The target is an acid protease from Flavobacteriales, possibly one domain of the full protein. Enzymes of this family cut peptide chains with the help of catalytic aspartates.

Target sequence: MKKKKKKISLEITSSKHLVCVLKLNNKDAVFLVDTGASNSCFDVLKKDKYDLQSKGVKMELTSAAEKKLGAISSDNCKLIFNPQKVIDITLMLIDMSTINGALREQKEKEIDGILGSDILNEIKAKIDYENLSIYFT

The binder is a nanobody, a single antibody domain that makes contact mainly through three loops, CDR1, CDR2 and CDR3. Numbering runs sequentially along each chain as shown.

Starting design: EVQLVESGGGLVQAGGSLRLSCAASGSTSNMYNARWYRQAPGKQRELVASIVGDDITFYVDSVKGRFTISRDNAENTLYLQMNSLKPEDTAVYYCWDLDYSDDGIDYWGQGTQVTVSS

Predicted structure:
């Protein structure tokens, strides 16, 4: 039995990374879709553009390359997948200069944030490479 | 029901240009999330370009710098400007639209033929 499912478009880059465009606090943002990231993150340098609050807990995040990144949580961020799916989330604000620098050197589109397992699991995401879509409930 | 109708295809010499149009009729989300695909004979349909939100665009490498996706929300029309055409661009080009208000149902046009001669 096929369930009725909502979806958004998924874009694939030349390096085979997955990105999607979502509205964060009513502004479009480009998210790298990364099932290997436990926490969803956003570029701290764009905090004011997206009206993100940064009164949260400071912490260190460990990347897959074992680098430690300073992060500050930002609560009550409004993430809009489509008009029928809006969630309030917490994002870890990190300095994404190194990531975006590497993307520029590869002539890839820069990203604003990372959509990680915390949010992907909350929306019960299904990632479809064939149809380039993320399905959610 | 949403209907997508492509136009602007035809025969063109290599190095030439064409502008494809895709007119949407019926209830649609104003082409907020739209794509062009193409399918050459004997090959699988492939993505060419996407436009999302406030004119955030994506292109496959083989068309980057030569093709431009755009839309006109007032006319509910999607465009693909194709410059510096190559014989490898020969295909049927399809318009695709994702309707946010209809549980994410996507719609396909019937396609328009582009033939690029040497």
């Amino acid at each position: 039995m096929k369930k009725k499912k909502k979806k958004i478009s998924l874009e694939i880059t030349s390096s085979k990374h997955l990105v999607c465009v979502l509205k964060l606090n009513n502004k479009d943002a480009v998210f790298l879709v990364d099932t290997g990231a436990s926490n969803s993150c956003f570029d701290v340098l764009k905090k004011d553009k997206y009206d993100l609050q940064s009164k949260g807990v400071k912490m260190e995040l460990t990347s897959a390359a074992e680098k430690k990144l300073g992060a500050i949580s930002s609560d009550n961020c409004k993430l809009i997948f489509n008009p029928q799916k809006v969630i309030d989330i917490t994002l870890m604000l990190i300095d994404m200069s190194t990531i975006n620098g590497a993307l520029r050197e590869q002539k890839e589109k820069e990203i604003d944030g990372i959509l990680g397992s915390d949010i992907l699991n909350e929306i019960k995401a299904k990632i479809d490479y064939e149809n380039l879509s993320i399905y959610f409930t | 029901e949403v209907q997508l109708v492509e136009s602007g295809g035809g025969l063109v010499q290599a190095g030439g240009s064409l502008r494809l149009s895709c007119a949407a009729s019926g209830s649609t989300s104003n082409m907020y999330n739209a794509r062009w695909y193409r399918q050459a004979p004997g090959k699988q349909r492939e993505l060419v370009a996407s436009i999302v939100g406030d004119d955030i665009t994506f292109y496959v490498d083989s068309v980057k710098g030569r093709f431009t996706i755009s839309r006109d929300n007032a006319e509910n029309t999607l465009y693909l400007q194709m410059n510096s055409l190559k014989p490898e661009d020969t295909a049927v080009y399809y318009c695709w639209d994702l309707d946010y208000s209809d549980d994410g149902i996507d719609y396909w046009g019937q396609g328009t033929q582009v033939t690029v001669s040497s």

Every structure here is computed, and every verdict on binding is a prediction read from a modelled interface, not a measurement.

In the starting model the binder lies across several strands of the target and its lysine-rich N-terminal stretch. From CDR2, binder Val52, Ile56 and Phe58 cover target Val19, Val21 and Val30. From CDR1, binder Tyr32 reaches target Lys23 and Asp28, Asn33 hydrogen-bonds to target Ser9, and Arg35 forms a salt bridge with target Glu11. In CDR3, binder Tyr100 rests on target Asn82 and Pro83, while binder Asp103 and Asp106 pair with target Lys4 and Lys7. This design is the first reference; a variant that is predicted to do better replaces it.

## Variant 1: D54E, G104N

Computed D54E with G104N vs. the reference: predicted positive for binding, a plain gain. The pair is carried forward. In CDR2, binder Glu54 keeps the backbone hydrogen bond that Asp54 makes to target Asp28. In CDR3, Gly104 only grazes target Lys7, whereas Asn104 lies against target Lys6 and Asn82 and hydrogen-bonds to Asn82 and to the backbone of Lys7. The likely reason is that asparagine brings a polar side chain where glycine has none, though the two substitutions are not tested apart.

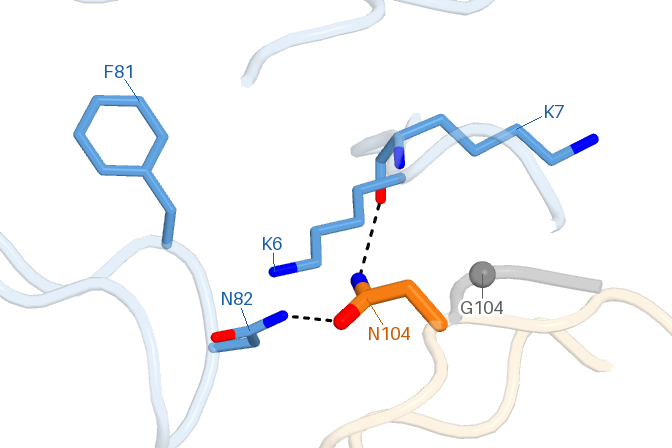
Close-up of G104N, with the old side chain in gray, the new one in orange and target residues Lys6, Lys7, Phe81 and Asn82 in blue. Only one of the repeated predictions is pictured each time, with dashes for its possible hydrogen bonds; the discussion ignores those that don't recur across predictions.

## Variant 2: N33H, Y100L, N104D

The affinity conferred by N33H, Y100L and N104D is predicted to trail that of the reference, which stays in place. Binder Asn33 gives up its hydrogen bond to target Ser9, and His33 merely skims Ser9 and Val21. Tyr100 had rested on target Phe81 and Asn82; Leu100 finds no steady partner, and neither does Asp104. The whole pose moves, and binder Arg35 swaps its salt bridge with target Glu11 for a hydrogen bond to Ser9. Leucine's lack of an aromatic ring probably contributes at position 100, but three substitutions share the result.

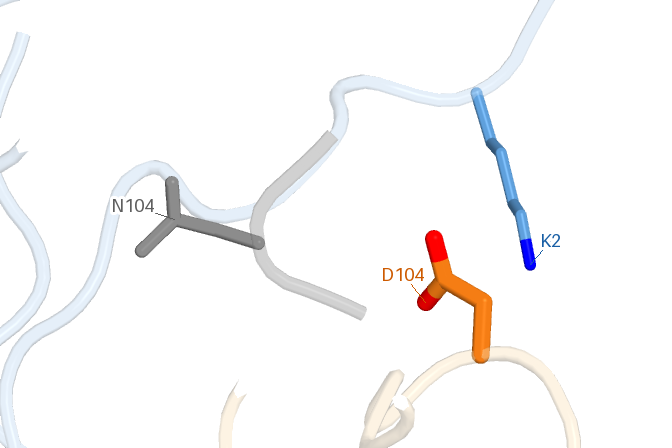
Close-up of N104D, with the old binder laid onto the new pose and target residue Lys2 drawn.

## Variant 3: M31F, Y100W

Tried M31F and Y100W; binding to the target holds about steady, per model. The reference is unchanged. Position 31 in CDR1 has no steady target contact with either methionine or phenylalanine. At position 100, the tyrosine on target Phe81 and Asn82 becomes a tryptophan on Ile80, Asn82 and Pro83. One aromatic side chain replaces another on much the same patch, which may be why little changes.

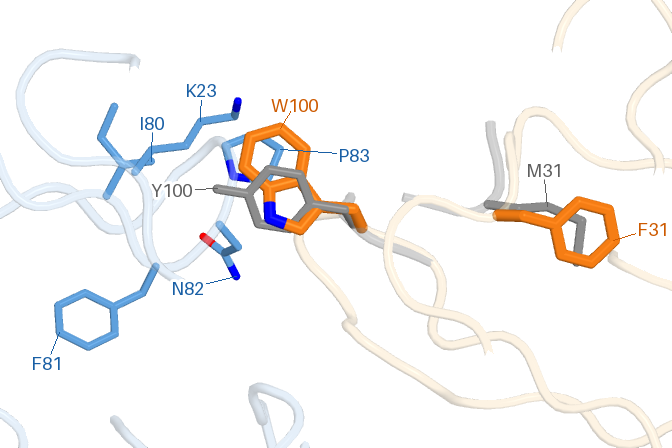
Close-up of Y100W and M31F, with target residues Lys23, Ile80, Phe81, Asn82 and Pro83.

## Variant 4: L98R, D106E

Computed L98R with D106E vs. the reference: predicted strongly negative for binding. The reference stays. Before the change, binder Leu98 sits on target Lys7 and Ile8, and binder Asp106 holds Lys7 through a salt bridge. The model cannot place the new binder reliably, so there are no new contacts to compare. Glutamate keeps aspartate's negative charge, while arginine replaces an apolar side chain with a positive one. The contacts do not show which substitution is responsible.

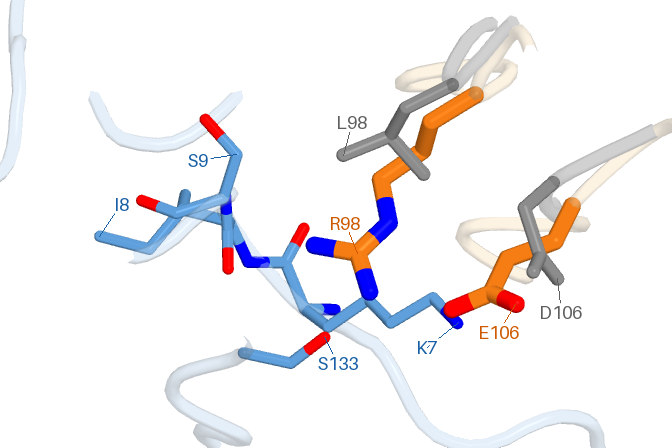
Close-up of L98R and D106E, with the variant laid onto the earlier design's pose and target residues Lys7, Ile8, Ser9 and Ser133.

## Variant 5: E54K, F58N, N104D

The affinity conferred by E54K, F58N and N104D is predicted to trail that of the reference by a wide margin, so nothing is carried forward. Binder Lys54 loses the backbone hydrogen bond to target Asp28, and Asp104 loses all that Asn104 held. Phe58 had covered target Glu11, Val19 and Lys109; Asn58 hydrogen-bonds to Glu11 and Lys109 but no longer covers Val19. The pose shifts, costing binder Arg35 its salt bridge with target Glu11, while binder Asp99 gains one with target Lys4. Asparagine is probably too small and polar to replace the phenylalanine ring, though the loss is shared.

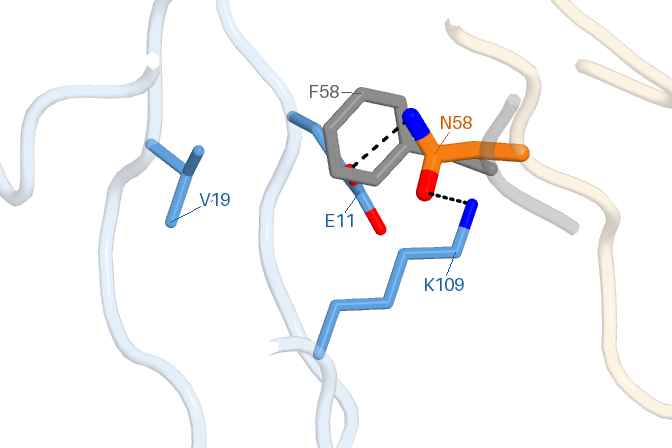
Close-up of F58N, with target residues Glu11, Val19 and Lys109.

## Variant 6: D99P, Y100W, D106E

Tried D99P, Y100W and D106E; binding to the target rises, per model, by a plain step. This variant becomes the reference. Binder Trp100 now spreads over target Lys23, Ile80, Phe81, Asn82 and Pro83, a wider patch than Tyr100 covered. Glu106 keeps the salt bridge with target Lys7, and position 99 touches nothing steadily before or after. Binder Asn104 loses its contacts with target Asn82. The broad aromatic surface of tryptophan is a plausible help, but Y100W alongside M31F is roughly neutral, so the gain belongs to the set.

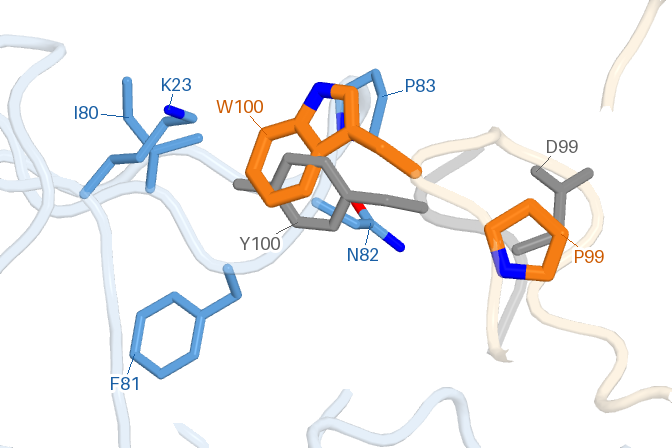
Close-up of Y100W and D99P, with target residues Lys23, Ile80, Phe81, Asn82 and Pro83.

## Variant 7: G53I, I56T, W96E

Computed G53I, I56T and W96E vs. the reference: predicted strongly negative for binding. The reference stays. In CDR2, binder Ile56 had covered target Val21, Val30 and Lys109, while Gly53 and the CDR3 residue Trp96 made only glancing contact with Asp28 and Ser9. The new binder has no trustworthy placement, so its contacts cannot be read. Threonine is smaller and more polar than isoleucine, which probably suits the two target valines less well, but the other two substitutions may matter too.

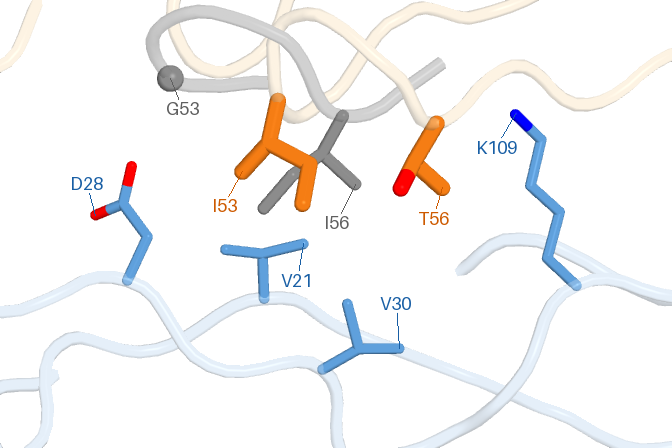
Close-up of I56T and G53I, with target residues Val21, Asp28, Val30 and Lys109.

## Variant 8: Y32D, S50A, N104Y

The affinity conferred by Y32D, S50A and N104Y is predicted to trail that of the reference by a wide margin. The reference is kept. Binder Tyr32 had touched target Lys23 and Asp28 and hydrogen-bonded to Asp28; Asp32 holds neither. Ala50 loses the hydrogen bond that Ser50 made to target Glu11. Tyr104 does gain target Asn82 and Phe136, but gives up the bond to the backbone of Lys7. A negative aspartate facing target Asp28 is probably unfavorable, although the variant does not separate the three changes.

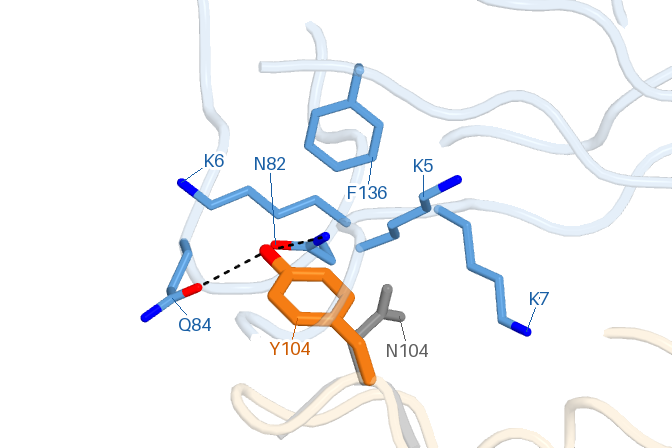
Close-up of N104Y, with target residues Lys5, Lys6, Lys7, Asn82, Gln84 and Phe136.

## Variant 9: N33H, L98R

Tried N33H and L98R; binding to the target drops, per model. The reference remains. Binder His33 settles against target Ser9 and hydrogen-bonds to Glu11, where Asn33 had bonded to Ser9. Binder Leu98 had rested on target Lys7; Arg98 turns to Ser9 instead, with a hydrogen bond. Elsewhere, binder Arg35 and Leu47 lose target Leu132, and Ile56 loses Lys109. Contacts are exchanged as much as lost, so they do not settle the cause.

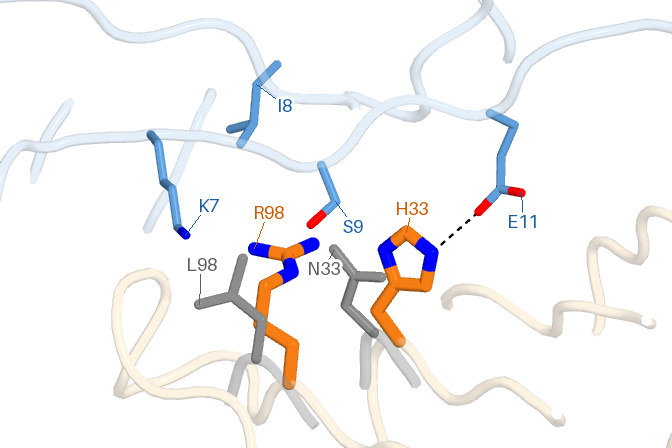
Close-up of L98R and N33H, with target residues Lys7, Ile8, Ser9 and Glu11.

## Variant 10: N33H, W100L, E106D

Computed N33H, W100L and E106D vs. the reference: predicted negative for binding. The reference does not change. Binder Trp100 had spanned five target residues, and Leu100 keeps only Lys23. His33 rests on target Ser9 without the hydrogen bond of Asn33. Asp106 does well on paper, holding target Lys7 and adding a salt bridge with Lys4. The extra charge pairing does not rescue the variant; the likeliest weakness is leucine's smaller, non-aromatic side chain at position 100.

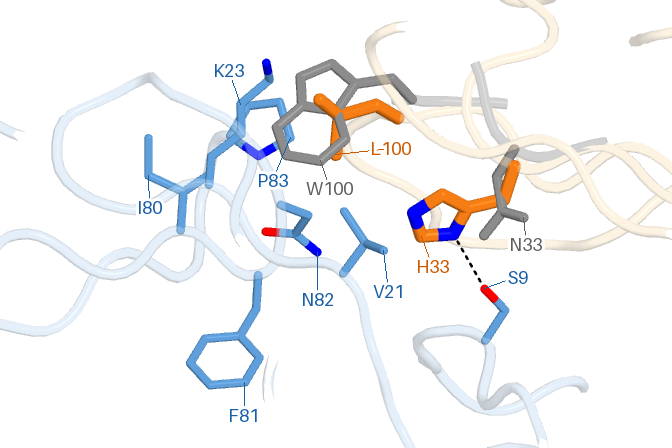
Close-up of W100L and N33H, with target residues Ser9, Val21, Lys23, Ile80, Phe81, Asn82 and Pro83.

## Variant 11: P99D, N104G, E106D

The affinity conferred by P99D, N104G and E106D is predicted to trail that of the reference, so the reference is retained. These substitutions restore the starting residues at all three positions. Binder Asp106 still pairs with target Lys7, and position 99 still has no steady contact. Gly104, however, merely brushes target Lys5 and Lys7, where Asn104 had covered Lys6 and bonded to the backbone of Lys7. Binder Asp102 also loses target Lys6 and Gln84. Glycine's missing side chain is a likely part of the loss.

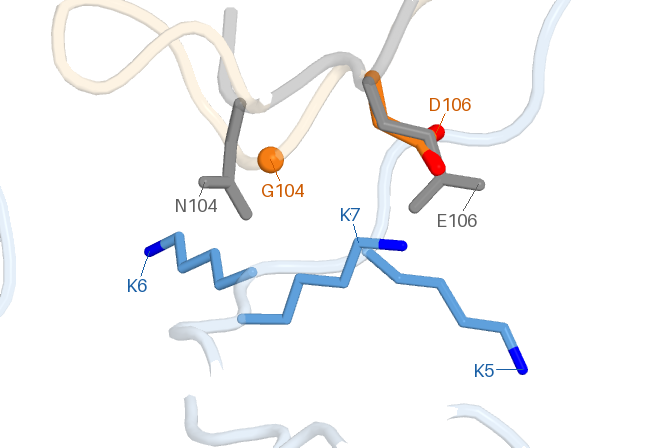
Close-up of N104G and E106D, with target residues Lys5, Lys6 and Lys7.

## Variant 12: I56A, F58N, N104R

Tried I56A, F58N and N104R; binding to the target drops sharply, per model. The reference holds. Binder Ile56 and Phe58 together had covered target Val19, Val21, Val30 and Lys109, with Phe58 also on Glu11. No reliable pose emerges for the new binder, so the replacements' contacts are unknown. Alanine and asparagine both offer less apolar surface to the target valines, a probable reason for the fall, though N104R is not ruled out.

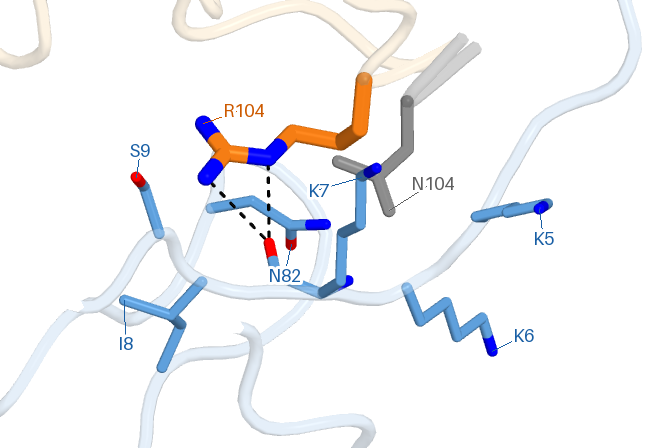
Close-up of N104R, with target residues Lys5, Lys6, Lys7, Ile8, Ser9 and Asn82.

## Variant 13: F58M, L98D, W100Y

Computed F58M, L98D and W100Y vs. the reference: predicted strongly negative for binding. The reference stands. The binder side chains replaced are Phe58 on target Glu11, Val19, Val21 and Lys109; Leu98 on target Lys7; and Trp100 on the stretch from Ile80 to Pro83 and on Lys23. The model gives no dependable placement afterwards. Tyrosine is the starting residue at position 100, so that change alone seems an unlikely cause. The contacts cannot divide the blame further.

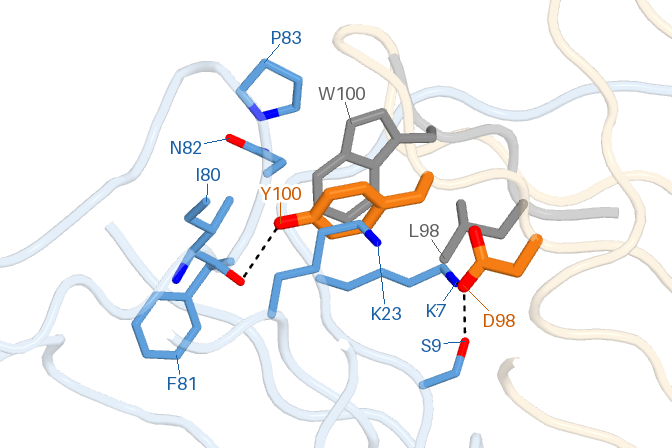
Close-up of W100Y and L98D, with target residues Lys7, Ser9, Lys23, Ile80, Phe81, Asn82 and Pro83.

## Variant 14: N33H, N104S, I105E

The affinity conferred by N33H, N104S and I105E is predicted to equal, more or less, that of the reference, which is not replaced. Binder Ser104 keeps the hydrogen bond to the backbone of target Lys7 and touches both Lys6 and Lys7. It probably works because serine, like asparagine, is small and polar. His33 contacts target Ser9 and bonds to Glu11, while Glu105 just reaches Lys4. Binder Arg35 and Leu47 again lose target Leu132, here without a predicted penalty overall.

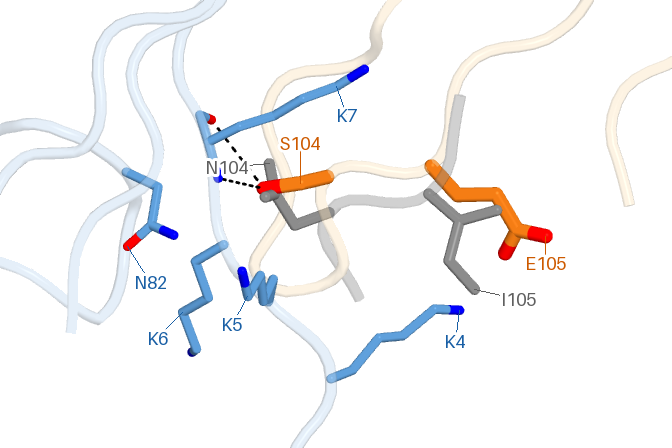
Close-up of N104S and I105E, with target residues Lys4, Lys5, Lys6, Lys7 and Asn82.

## Variant 15: I56D, S101N

Tried I56D and S101N; binding to the target drops steeply, per model. The reference is unchanged. Binder Asp56 gains a salt bridge with target Lys109 and still touches Val21, but loses Val30. Position 101 makes only passing contact both before and after. The inference is that a charged side chain fits poorly beside target valines, and that one salt bridge does not make up for it.

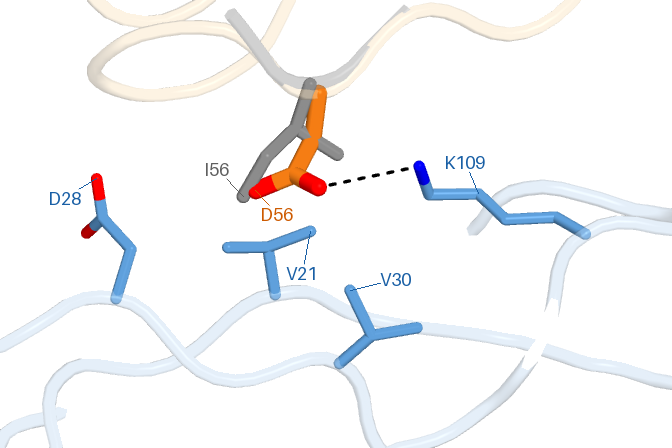
Close-up of I56D, with target residues Val21, Asp28, Val30 and Lys109.

## Variant 16: Y32F, S50I

Computed Y32F with S50I vs. the reference: predicted strongly negative for binding. The reference stays. Binder Tyr32 had hydrogen-bonded to target Asp28 and lain against Lys23, and Ser50 had hydrogen-bonded to target Glu11. The new pose is too uncertain to read. Neither phenylalanine nor isoleucine has a side chain able to hydrogen-bond, so both acidic partners probably go unanswered. The two losses cannot be weighed separately.

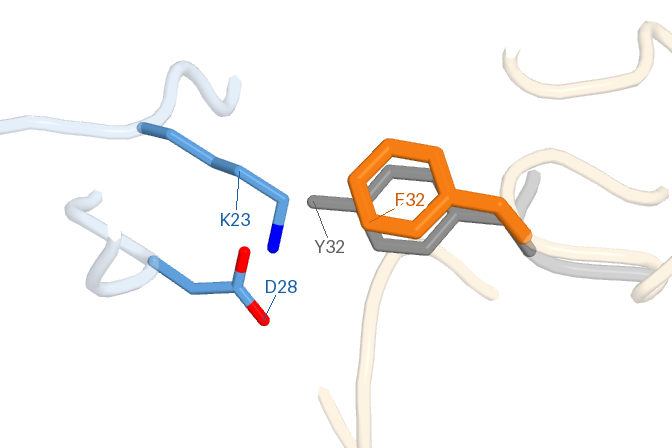
Close-up of Y32F, with target residues Lys23 and Asp28.

## Variant 17: M31F, N33H, L98R

The affinity conferred by M31F, N33H and L98R is predicted to exceed that of the reference, a plain gain, and the variant becomes the reference. Binder His33 sits on target Ser9 and Glu11 and hydrogen-bonds to Glu11. Arg98 stays with target Lys7, bonding to its backbone. Binder Lys64 and Asn104 add hydrogen bonds to the backbones of target Lys107 and Lys5. N33H with L98R but without M31F is predicted to be worse, so M31F appears to make the difference in this setting. Since Phe31 has no steady target contact, the contacts do not explain how.

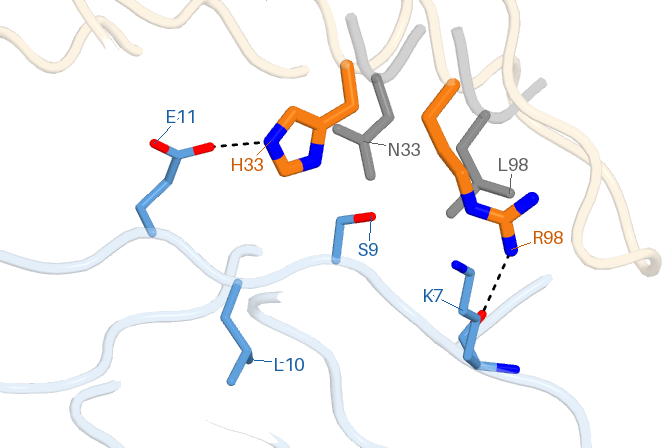
Close-up of N33H and L98R, with target residues Lys7, Ser9, Leu10 and Glu11.

## Variant 18: S29F, R98L, W100E

Tried S29F, R98L and W100E; binding to the target drops heavily, per model. The reference is kept. Position 29 has no steady contact in either form. Binder Leu98 still rests on target Lys7 but loses the hydrogen bond to its backbone. Glu100 retains only target Pro83 of the five residues Trp100 covered. A charged, non-aromatic side chain is probably a poor match for target Ile80, Phe81 and Pro83, though R98L may add to the loss.

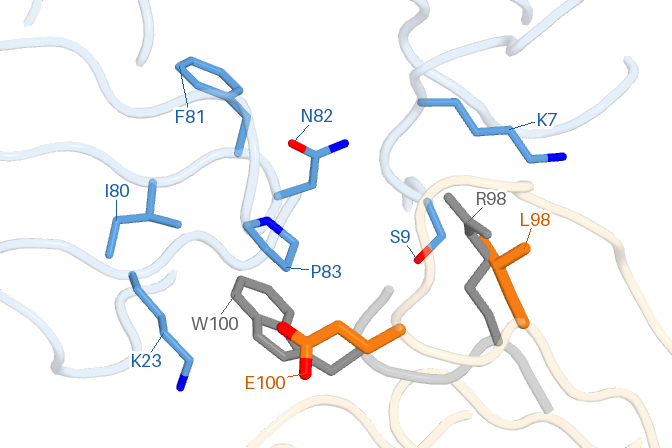
Close-up of W100E and R98L, with target residues Lys7, Ser9, Lys23, Ile80, Phe81, Asn82 and Pro83.

## The final design

The overall best is variant 17, predicted to bind far better than the starting design. It carries M31F, N33H, D54E, L98R, D99P, Y100W, G104N and D106E.

Final design: EVQLVESGGGLVQAGGSLRLSCAASGSTSNFYHARWYRQAPGKQRELVASIVGEDITFYVDSVKGRFTISRDNAENTLYLQMNSLKPEDTAVYYCWDRPWSDDNIEYWGQGTQVTVSS

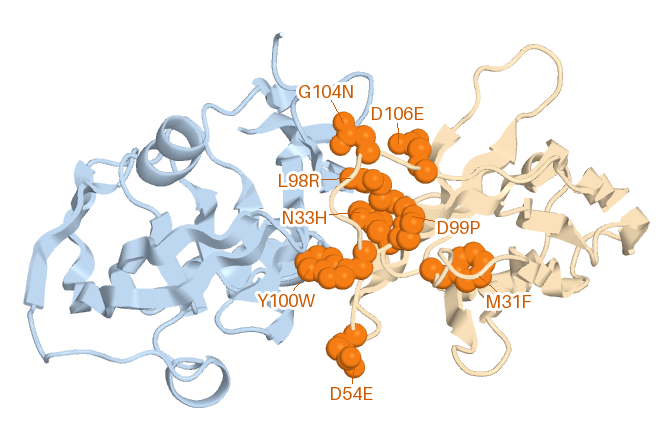
The whole final complex, target in pale blue and binder in pale orange, with the side chains that differ from the start as orange spheres.

## What this target wants from a binder

The predictions favor an apolar CDR2 over target Val19, Val21 and Val30. Binder position 56 wants isoleucine: threonine, alanine and aspartate all appear in variants that fall far behind. Position 58 wants phenylalanine, as asparagine and methionine do in theirs. All these changes came with others, so the evidence is consistent but not isolated.

Position 100 wants an aromatic side chain over target Ile80 to Pro83. Tyrosine and tryptophan both serve; leucine and glutamate accompany losses. Position 104 favors a small polar residue, asparagine or serine, that can reach the backbone of target Lys7. Glycine, aspartate, tyrosine and arginine appear there only in weaker variants.

Tyr32 and Ser50 are best left alone, since they answer target Asp28 and Glu11 with hydrogen bonds. At position 106 an acid pairs with target Lys7, and aspartate and glutamate both make that contact. Positions 33 and 98 depend on their surroundings: histidine and arginine are predicted to help together with Phe31 but not without it.

The main things to avoid are polar or charged replacements in the apolar CDR2 contact, and trusting a new salt bridge to repay lost apolar cover.